User: I have a minibinder and its target, a DUF5017 domain-containing protein from Parabacteroides.

Target: MNQTFYYLLLFSFIFCMGSCDKEDLILISPGGNEKVIEVKMYDVGLKFYLQNEQGEPATTFKEGENFSICCSIENFRETEFLMYDHFPPDEIGKVYKSDGTFVGVADGFPINWVDIPSIYYPGRSNIGVFPWIRDDINEQHPLPPGNYYIGFTFRFDLSNTKDEYYKNAITDEMKFRIYFTVE

Starting binder: MIIIARQGENRFYIIFRKDGKSFLIYVEMTEEQLEELEQAQRENPAPTVEEFLDVLRSLGITDFTVEEQ

This is the structural model for those sequences.
């Protein structure tokens, strides 16, 4: 083996080791006690949960019971920030079996979005409530008993901020997932 | 970057990321301590996890465990 080949192998190994990222997912575990994902990062608050027919956060539903996918963003910053895609993202409306099998998209989740960045001004909250079954759409059916999840990736751009504290978040993203059960 | 995720009434999961390093901090604190921590980080962001932990201690938050990723 010549000297050049040896150096190329070392170089490749070093780059691979330097690119790992270990923490991108916040979740509600199967059988866990938490019902609501509530996070704050760089003065941006996010809530993500499912609610039952009584409007209460829940991760266990009876067979035949409807549920809604709920999310909100609150901007506690002094400046606006951008979402490149609409919020909530399309991912949030998709339900999967725990093994990853795609089940469908919630009736309450819009099919078509305008492809324009969303701007979140200081103090504003946005709340989305997307029923799994919506009578005026009626394309979805009650989920069979089983184990499921929903989730999405939250991405934002803080490059338009004056504050050094917030500038360091301009490239970050965070993934969220909620496991739930139908009995 | 710090991300504060609520895990219970007084229990939180904090991710501290800086310069390619990540630390997981499981912490118990009151709402008042949470508000004080957030204000402290807004005014003077801790440059290292060690300084971040010192901020926790300065606020009377001593019930925590740290895990490096």
């Amino acid at each position: 083996m010549n000297q050049t080949f040896y150096y190329l192998l070392l170089f490749s190994f070093i780059f691979c080791m330097g690119s790992c990222d270990k923490e991108d997912l916040i979740l509600i575990s199967p059988g866990g006690n938490e019902k609501v994902i509530e996070v704050k990062m760089y003065d941006v608050g996010l809530k993500f949960y499912l609610q039952n027919e009584q409007g209460e956060p829940a991760t266990t539903f009876k067979e035949g019971e409807n549920f809604s996918i709920c999310c909100s963003i609150e901007n506690f910053r002094e400046t606006e920030f951008l979402m490149y895609d609409h919020f909530p993202p399309d991912e949030i409306g998709k339900v999967y079996k725990s093994d990853g099998t795609f089940v469908g998209v919630a009736d309450g989740f819009p099919i078509n979005w305008v492809d324009i960045p969303s701007i979140y001004y200081p103090g504003r909250s946005n709340i989305g409530v997307f029923p799994w079954i919506r009578d005026d759409i009626n394309e979805q059916h009650p989920l069979p008993p089983g184990n499921y999840y929903i989730g999405f990736t939250f991405r934002f751009d803080l490059s338009n901020t004056k504050d050094e504290y917030y500038k360091n978040a301009i490239t970050d993203e965070m993934k969220f997932r909620i496991y739930f059960t139908v009995e | 970057m710090i991300i504060i995720a609520r895990q219970g009434e007084n229990r939180f999961y904090i991710i501290f990321r800086k310069d390619g390093k990540s630390f997981l901090i499981y912490v118990e604190m009151t709402e008042e301590q949470l508000e004080e921590l957030e204000q402290a980080q807004r005014e003077n962001p801790a440059p290292t996890v060690e300084e971040f932990l010192d901020v926790l201690r300065s606020l009377g938050i001593t019930d925590f465990t740290v895990e490096e990723q």

How does the binder sit?

Model: It has no reliable placement on the target. All structures and binding effects here are computed predictions, not measurements.

User: In the first trial, how does I2L/I15F/Q41E change binding?

Model: It leaves predicted binding about as is. The edits fall in the binder's first two strands and first helix, and the placement stays uncertain. The starting design is kept.

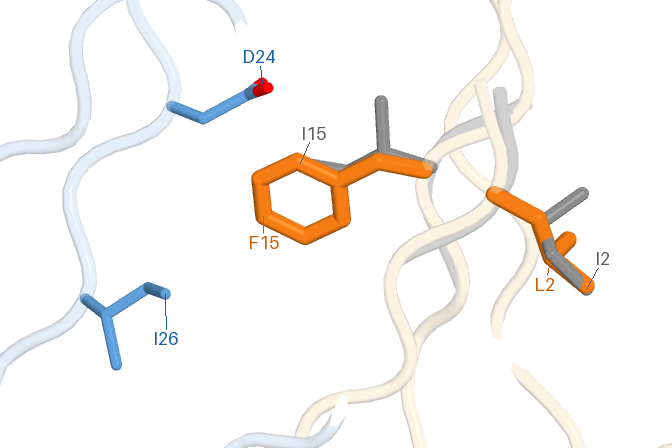
I15F and I2L with target Asp24 and Ile26; close-ups show old side chains in gray, new ones in orange and target residues in blue. The close-ups each come from a single predicted structure, whose polar contacts are dashed; the text follows the consensus of the predictions, so the two can differ.

User: Which binds more tightly, the A5P variant or the starting design?

Model: The starting design, by prediction. Neither docks convincingly, so contacts cannot explain it, though proline generally suits strands poorly.

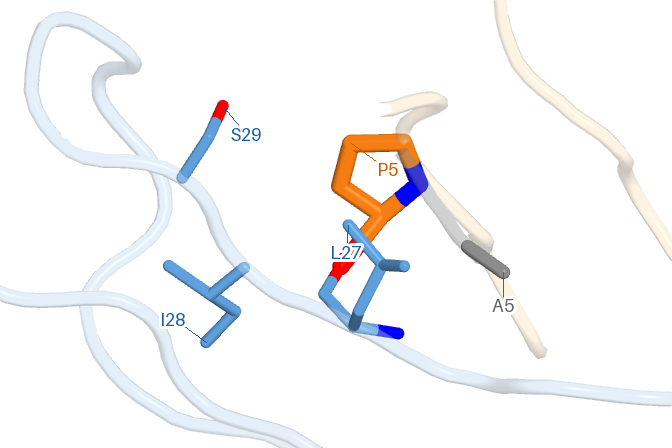
A5P with target Leu27, Ile28 and Ser29.

User: Does A5Y/R42W/Q69E help or harm?

Model: It is predicted to harm. Aromatic rings enter the binder's first strand and first helix, and its tail gains an acidic side chain. With the pose still unsettled, the cause is unclear.

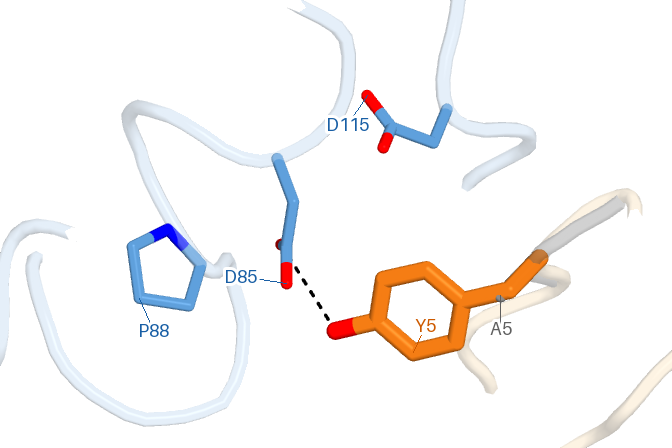
A5Y with target Asp85, Pro88 and Asp115.

User: Will S22V let the binder engage more strongly?

Model: Yes, far more strongly in the predictions, and a defined pose appears. Val22, in the binder's third strand, only grazes target Ile26 and Asp172, which hardly explains so large a gain. Valine favors strands more than serine does, so it may steady the sheet. This becomes the best design so far.

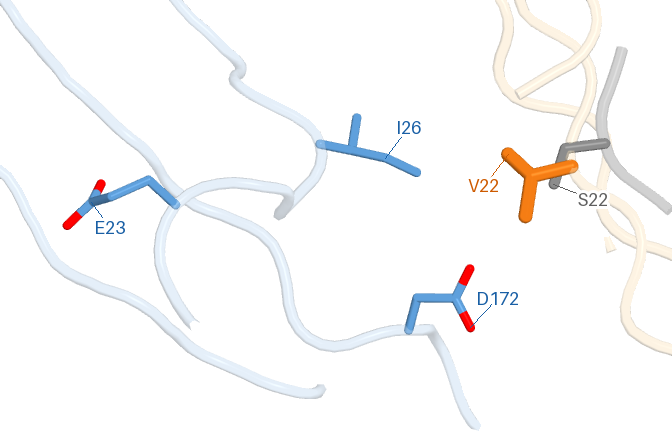
S22V with target Glu23, Ile26 and Asp172.

User: How would the binder fare with A5L/E9D/R42L added?

Model: Likely far worse, with no dependable pose. Binder Ala5 lies lightly against target Ile28, Glu38 and Val39, Glu9 brushes target Glu34, and Arg42 forms a salt bridge with target Asp43. Crowding at position 5 or losing that bridge could be responsible.

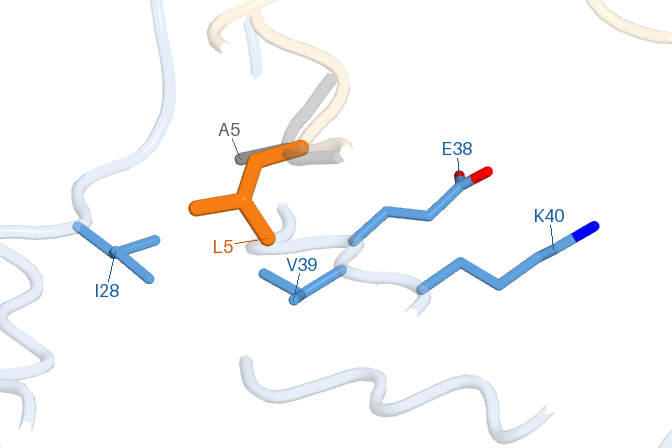
A5L with target Ile28, Glu38, Val39 and Lys40.

User: What does Q7P do to binding?

Model: It sharply erodes predicted binding. Gln7, in a binder loop, hydrogen-bonds to the backbone of target Ser29 and rests against Gly31. Proline cannot donate a hydrogen bond and restricts the loop, which may be why the pose becomes uncertain.

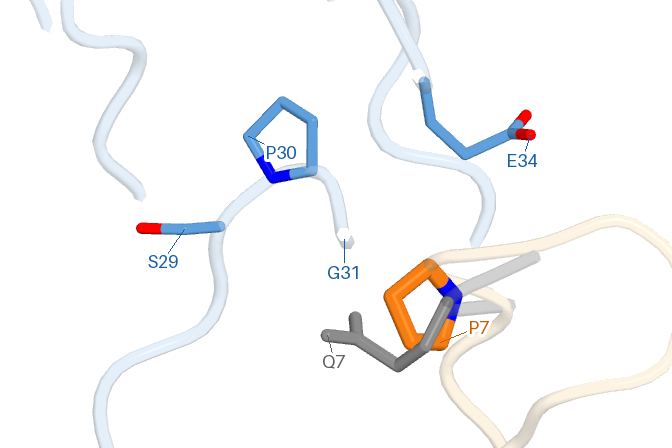
Q7P with target Ser29, Pro30, Gly31 and Glu34.

User: Which binds more tightly, I2F/I3G/Q7K or the best design so far?

Model: The best design so far, by a wide predicted margin. Binder Ile2 only skims the target, but Ile3 nestles against target Met41, Thr171 and Met174. Glycine removes that hydrophobic side chain while Gln7 is also replaced. No clear pose remains, and the effects cannot be separated.

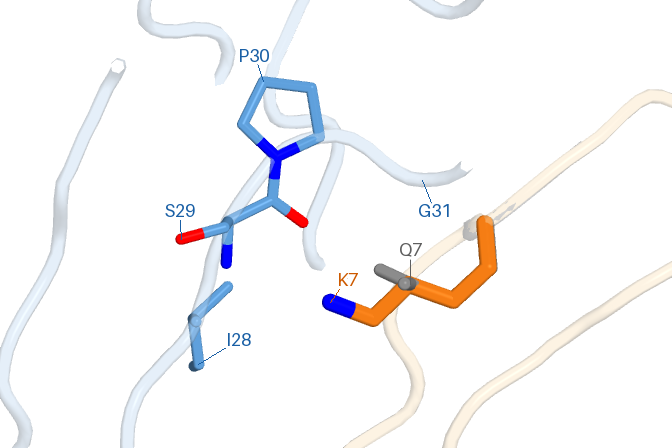
Q7K with target Ile28, Ser29, Pro30 and Gly31.

User: Tell me plainly whether I4R helps or harms.

Model: It is predicted to harm greatly, leaving the docking unresolved. Binder Ile4 pairs backbone to backbone with target Lys40. Arginine could make the same bond, so I suspect weaker support for the strand, or repulsion from the lysine.

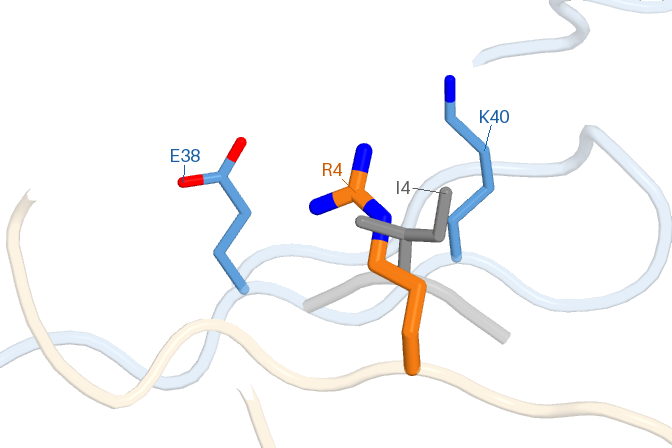
I4R with target Glu38 and Lys40.

User: Will I2K/Q7Y/E9Q strengthen engagement?

Model: No, it is expected to weaken it severely, and the pose is lost. Binder Ile2 and Glu9 have only marginal contacts, so losing Gln7's bond to target Ser29 is a plausible cause, though it is not isolated here.

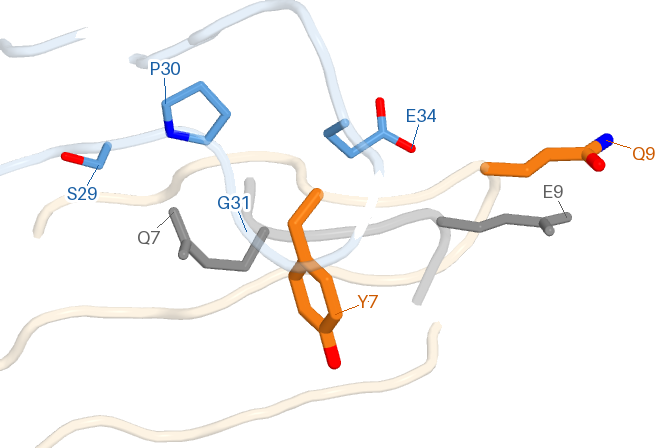
Q7Y and E9Q with target Ser29, Pro30, Gly31 and Glu34.

User: How would A5E/R6Y/R17K fare?

Model: Likely far worse, without a settled pose. Binder Arg6 has both a backbone bond and a salt bridge with target Glu38, while Arg17 bridges to target Asp172. Lysine retains the charge at 17, but the other edits remove a positive charge and add a negative one near Glu38, a probable mismatch.

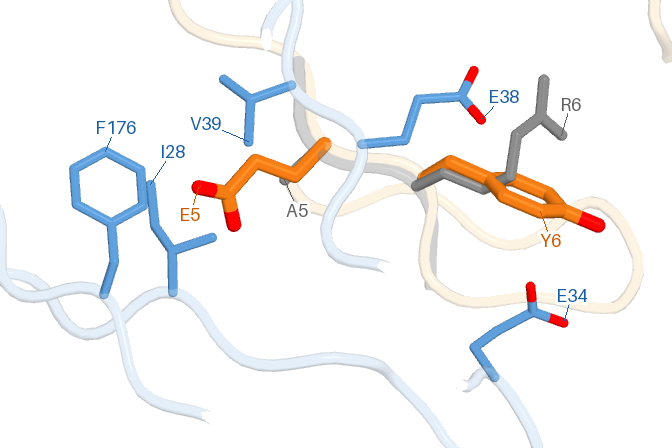
R6Y and A5E with target Ile28, Glu34, Glu38 and Val39.

User: How does V22R/A46S/Q69N change binding?

Model: It boosts predicted binding. Where valine only grazes, binder Arg22 packs against target Ile26 and forms a salt bridge with Asp172. Binder Met1 also trades target Tyr42 for Asp172. Positions 46 and 69 make no lasting contact, so arginine is the likeliest contributor, though untested alone. This is now the best design so far.

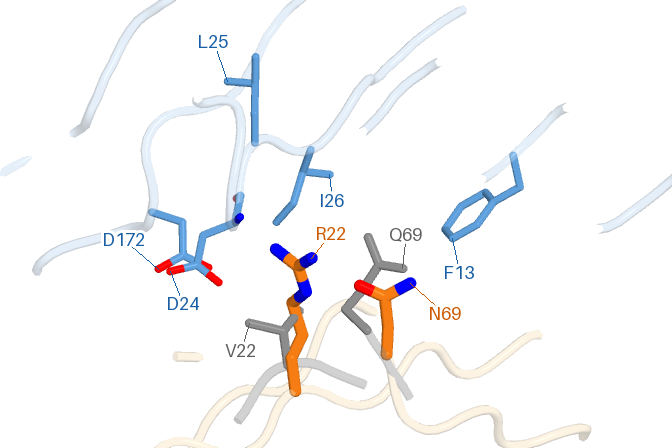
V22R and Q69N with target Asp24, Ile26 and Asp172.

User: Which binds more tightly, that design or its R6Y variant?

Model: That design, according to the predictions. Binder Tyr6 keeps the backbone bond to target Glu38 and lies against Glu34 and Glu38, but the salt bridge disappears and the pose shifts. Packing apparently cannot replace the charge.

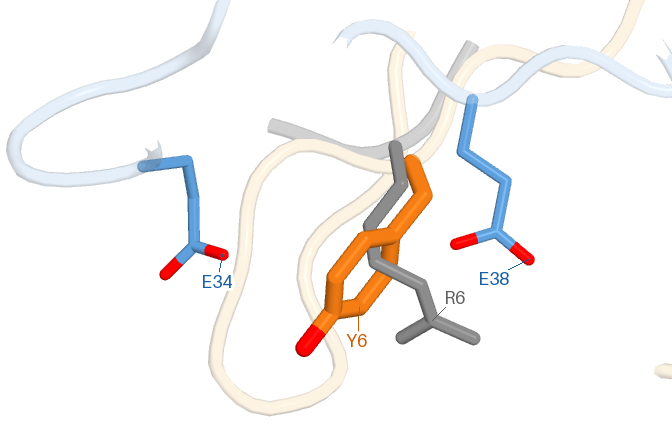
R6Y with target Glu34 and Glu38.

User: Does R17D help or harm?

Model: It harms predicted binding. Arg17, in the binder's second strand, forms salt bridges with target Asp24 and Asp172. Aspartate gives these up and sits close to Asp172, probably turning attraction into repulsion.

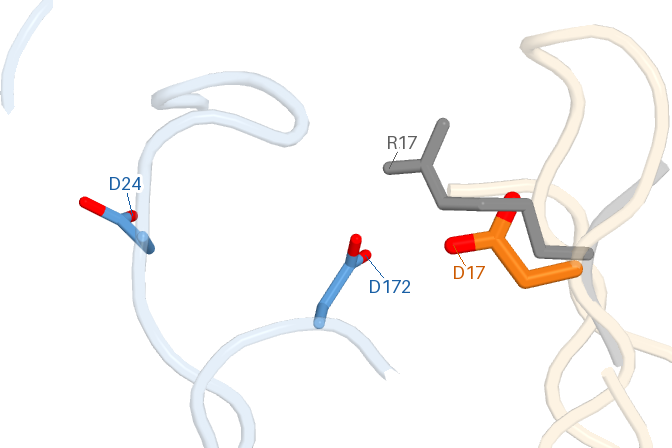
R17D with target Asp24 and Asp172.

User: Will I3M/A5F/E9H make the binder hold on more strongly?

Model: No, far less strongly, as modelled. The binder moves, and none of the new residues keeps a steady contact. Ile3's packing against target Thr171 and Met174 goes, as do Arg6's bridge to Glu38 and other neighboring contacts. Phenylalanine may be too bulky for Ala5's place, but no edit is isolated.

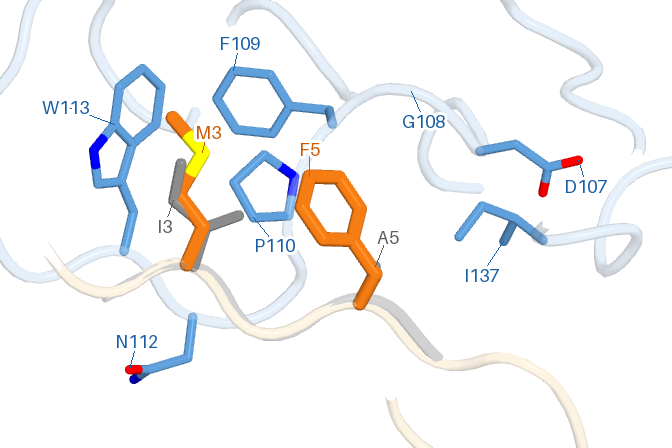
I3M and A5F with target Phe109, Pro110 and Trp113.

User: And were the binder to carry E9R/R42L/N69F?

Model: It would likely fare far worse. Binder Leu42 loses arginine's salt bridge and scarcely reaches target Asp43, while Arg9 still only brushes Glu34. The pose shifts, bringing Phe69 against target Ile26 and adding hydrogen bonds elsewhere. These seemingly fail to compensate, though the lost bridge is only a suspect.

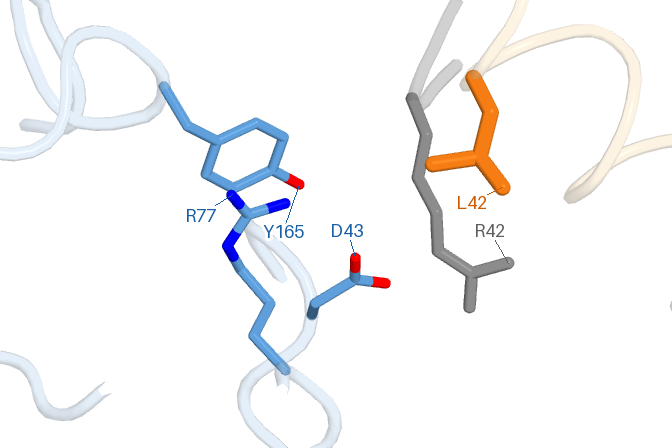
R42L with target Asp43, Arg77 and Tyr165.

User: What does M1R do to binding?

Model: It greatly erodes predicted binding. Binder Met1 rests on target Thr171 and Asp172. Arginine bridges to Asp24 and Asp172, packs against Met41 and bonds to Glu173's backbone, but the pose moves. These contacts do not explain the loss; perhaps it competes with binder Arg17 and Arg22 for the same aspartates.

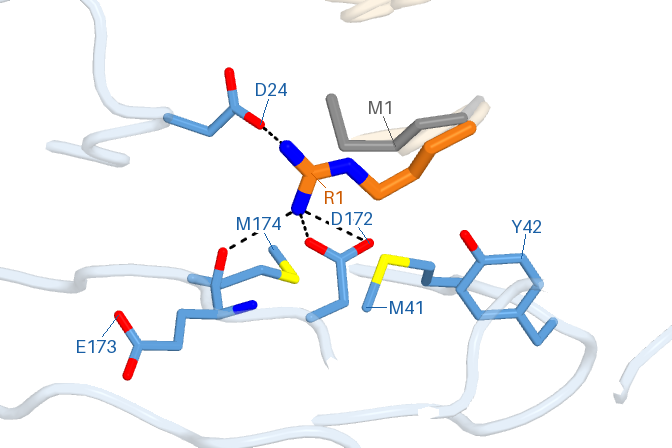
M1R with target Asp24, Met41, Asp172 and Glu173.

User: Which binds more tightly, F12W/R17K/L56M or the best design so far?

Model: The variant is predicted to, and it becomes the best design so far. Binder Lys17 keeps the packing and salt bridge with target Asp172 but loses the bridge to Asp24, and the pose shifts. Positions 12 and 56 have no steady target contact before or after. Contacts do not explain the gain, which could come from within the binder's fold.

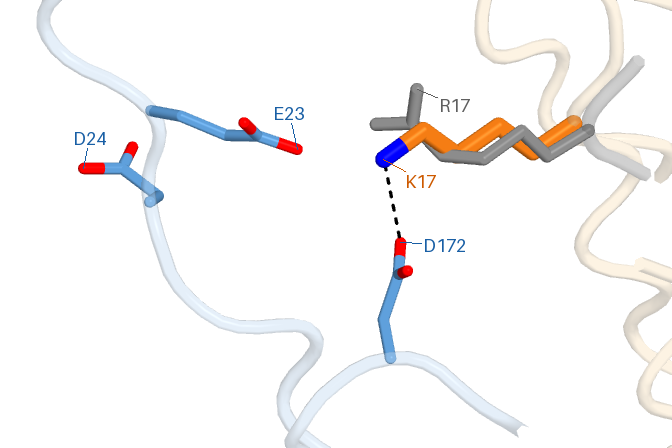
R17K with target Glu23, Asp24 and Asp172.

User: Does R6E help or harm?

Model: It is predicted to harm badly, leaving no trustworthy pose. Glutamate replaces binder Arg6's positive charge with one that should repel target Glu38. That fits the milder loss with neutral tyrosine.

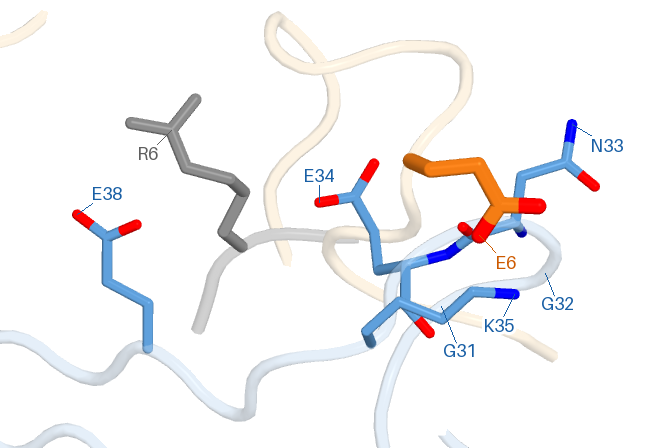
R6E with target Glu34, Lys35 and Glu38.

User: Which design is best overall?

Model: The one carrying F12W/R17K/S22R/A46S/L56M/Q69N. It has a confidently modelled interface and is predicted to bind far better than the start.

Final binder: MIIIARQGENRWYIIFKKDGKRFLIYVEMTEEQLEELEQAQRENPSPTVEEFLDVMRSLGITDFTVEEN

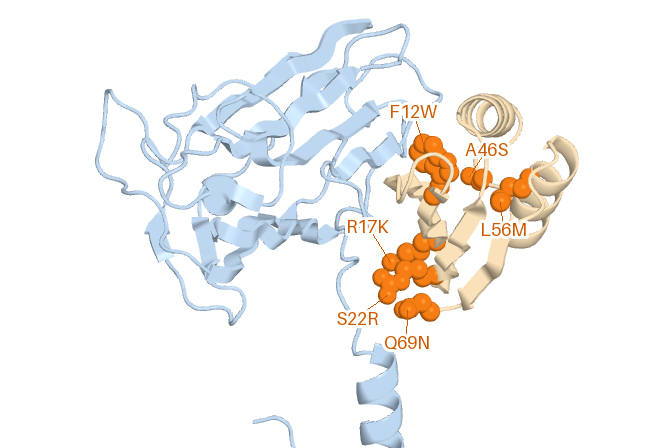
The final complex, with the target pale blue, the binder pale orange and side chains that differ from the start as orange spheres.

User: What does this target want from a binder?

Model: The predictions favor a first strand paired with the target's, through backbone bonds from binder Ile4 to Lys40 and from Arg6 to Glu38. Around it, they favor hydrophobic Ile3 against target Met41, Thr171 and Met174, Met1 against Thr171 and Asp172, and Gln7 bonding to Ser29's backbone. Keeping Ala5 small also looks prudent.

They favor positive side chains facing the target's acidic ones: Arg6 at Glu38, lysine or arginine at 17 beside Asp172, and Arg42 at Asp43. Binder Arg22 ends up bonding to target Asp24's backbone. The final model also has binder Ile15 against target Ile26, Glu31 and Leu34 at Lys40, and Gln41, Arg42 and Pro45 at Tyr165, though none is tested alone.

They disfavor acidic residues at binder positions 6 and 17, proline at 5 or 7, and arginine at 1 or 4. Positive charge appears useful at particular positions, and an extra salt bridge does not guarantee better predicted binding.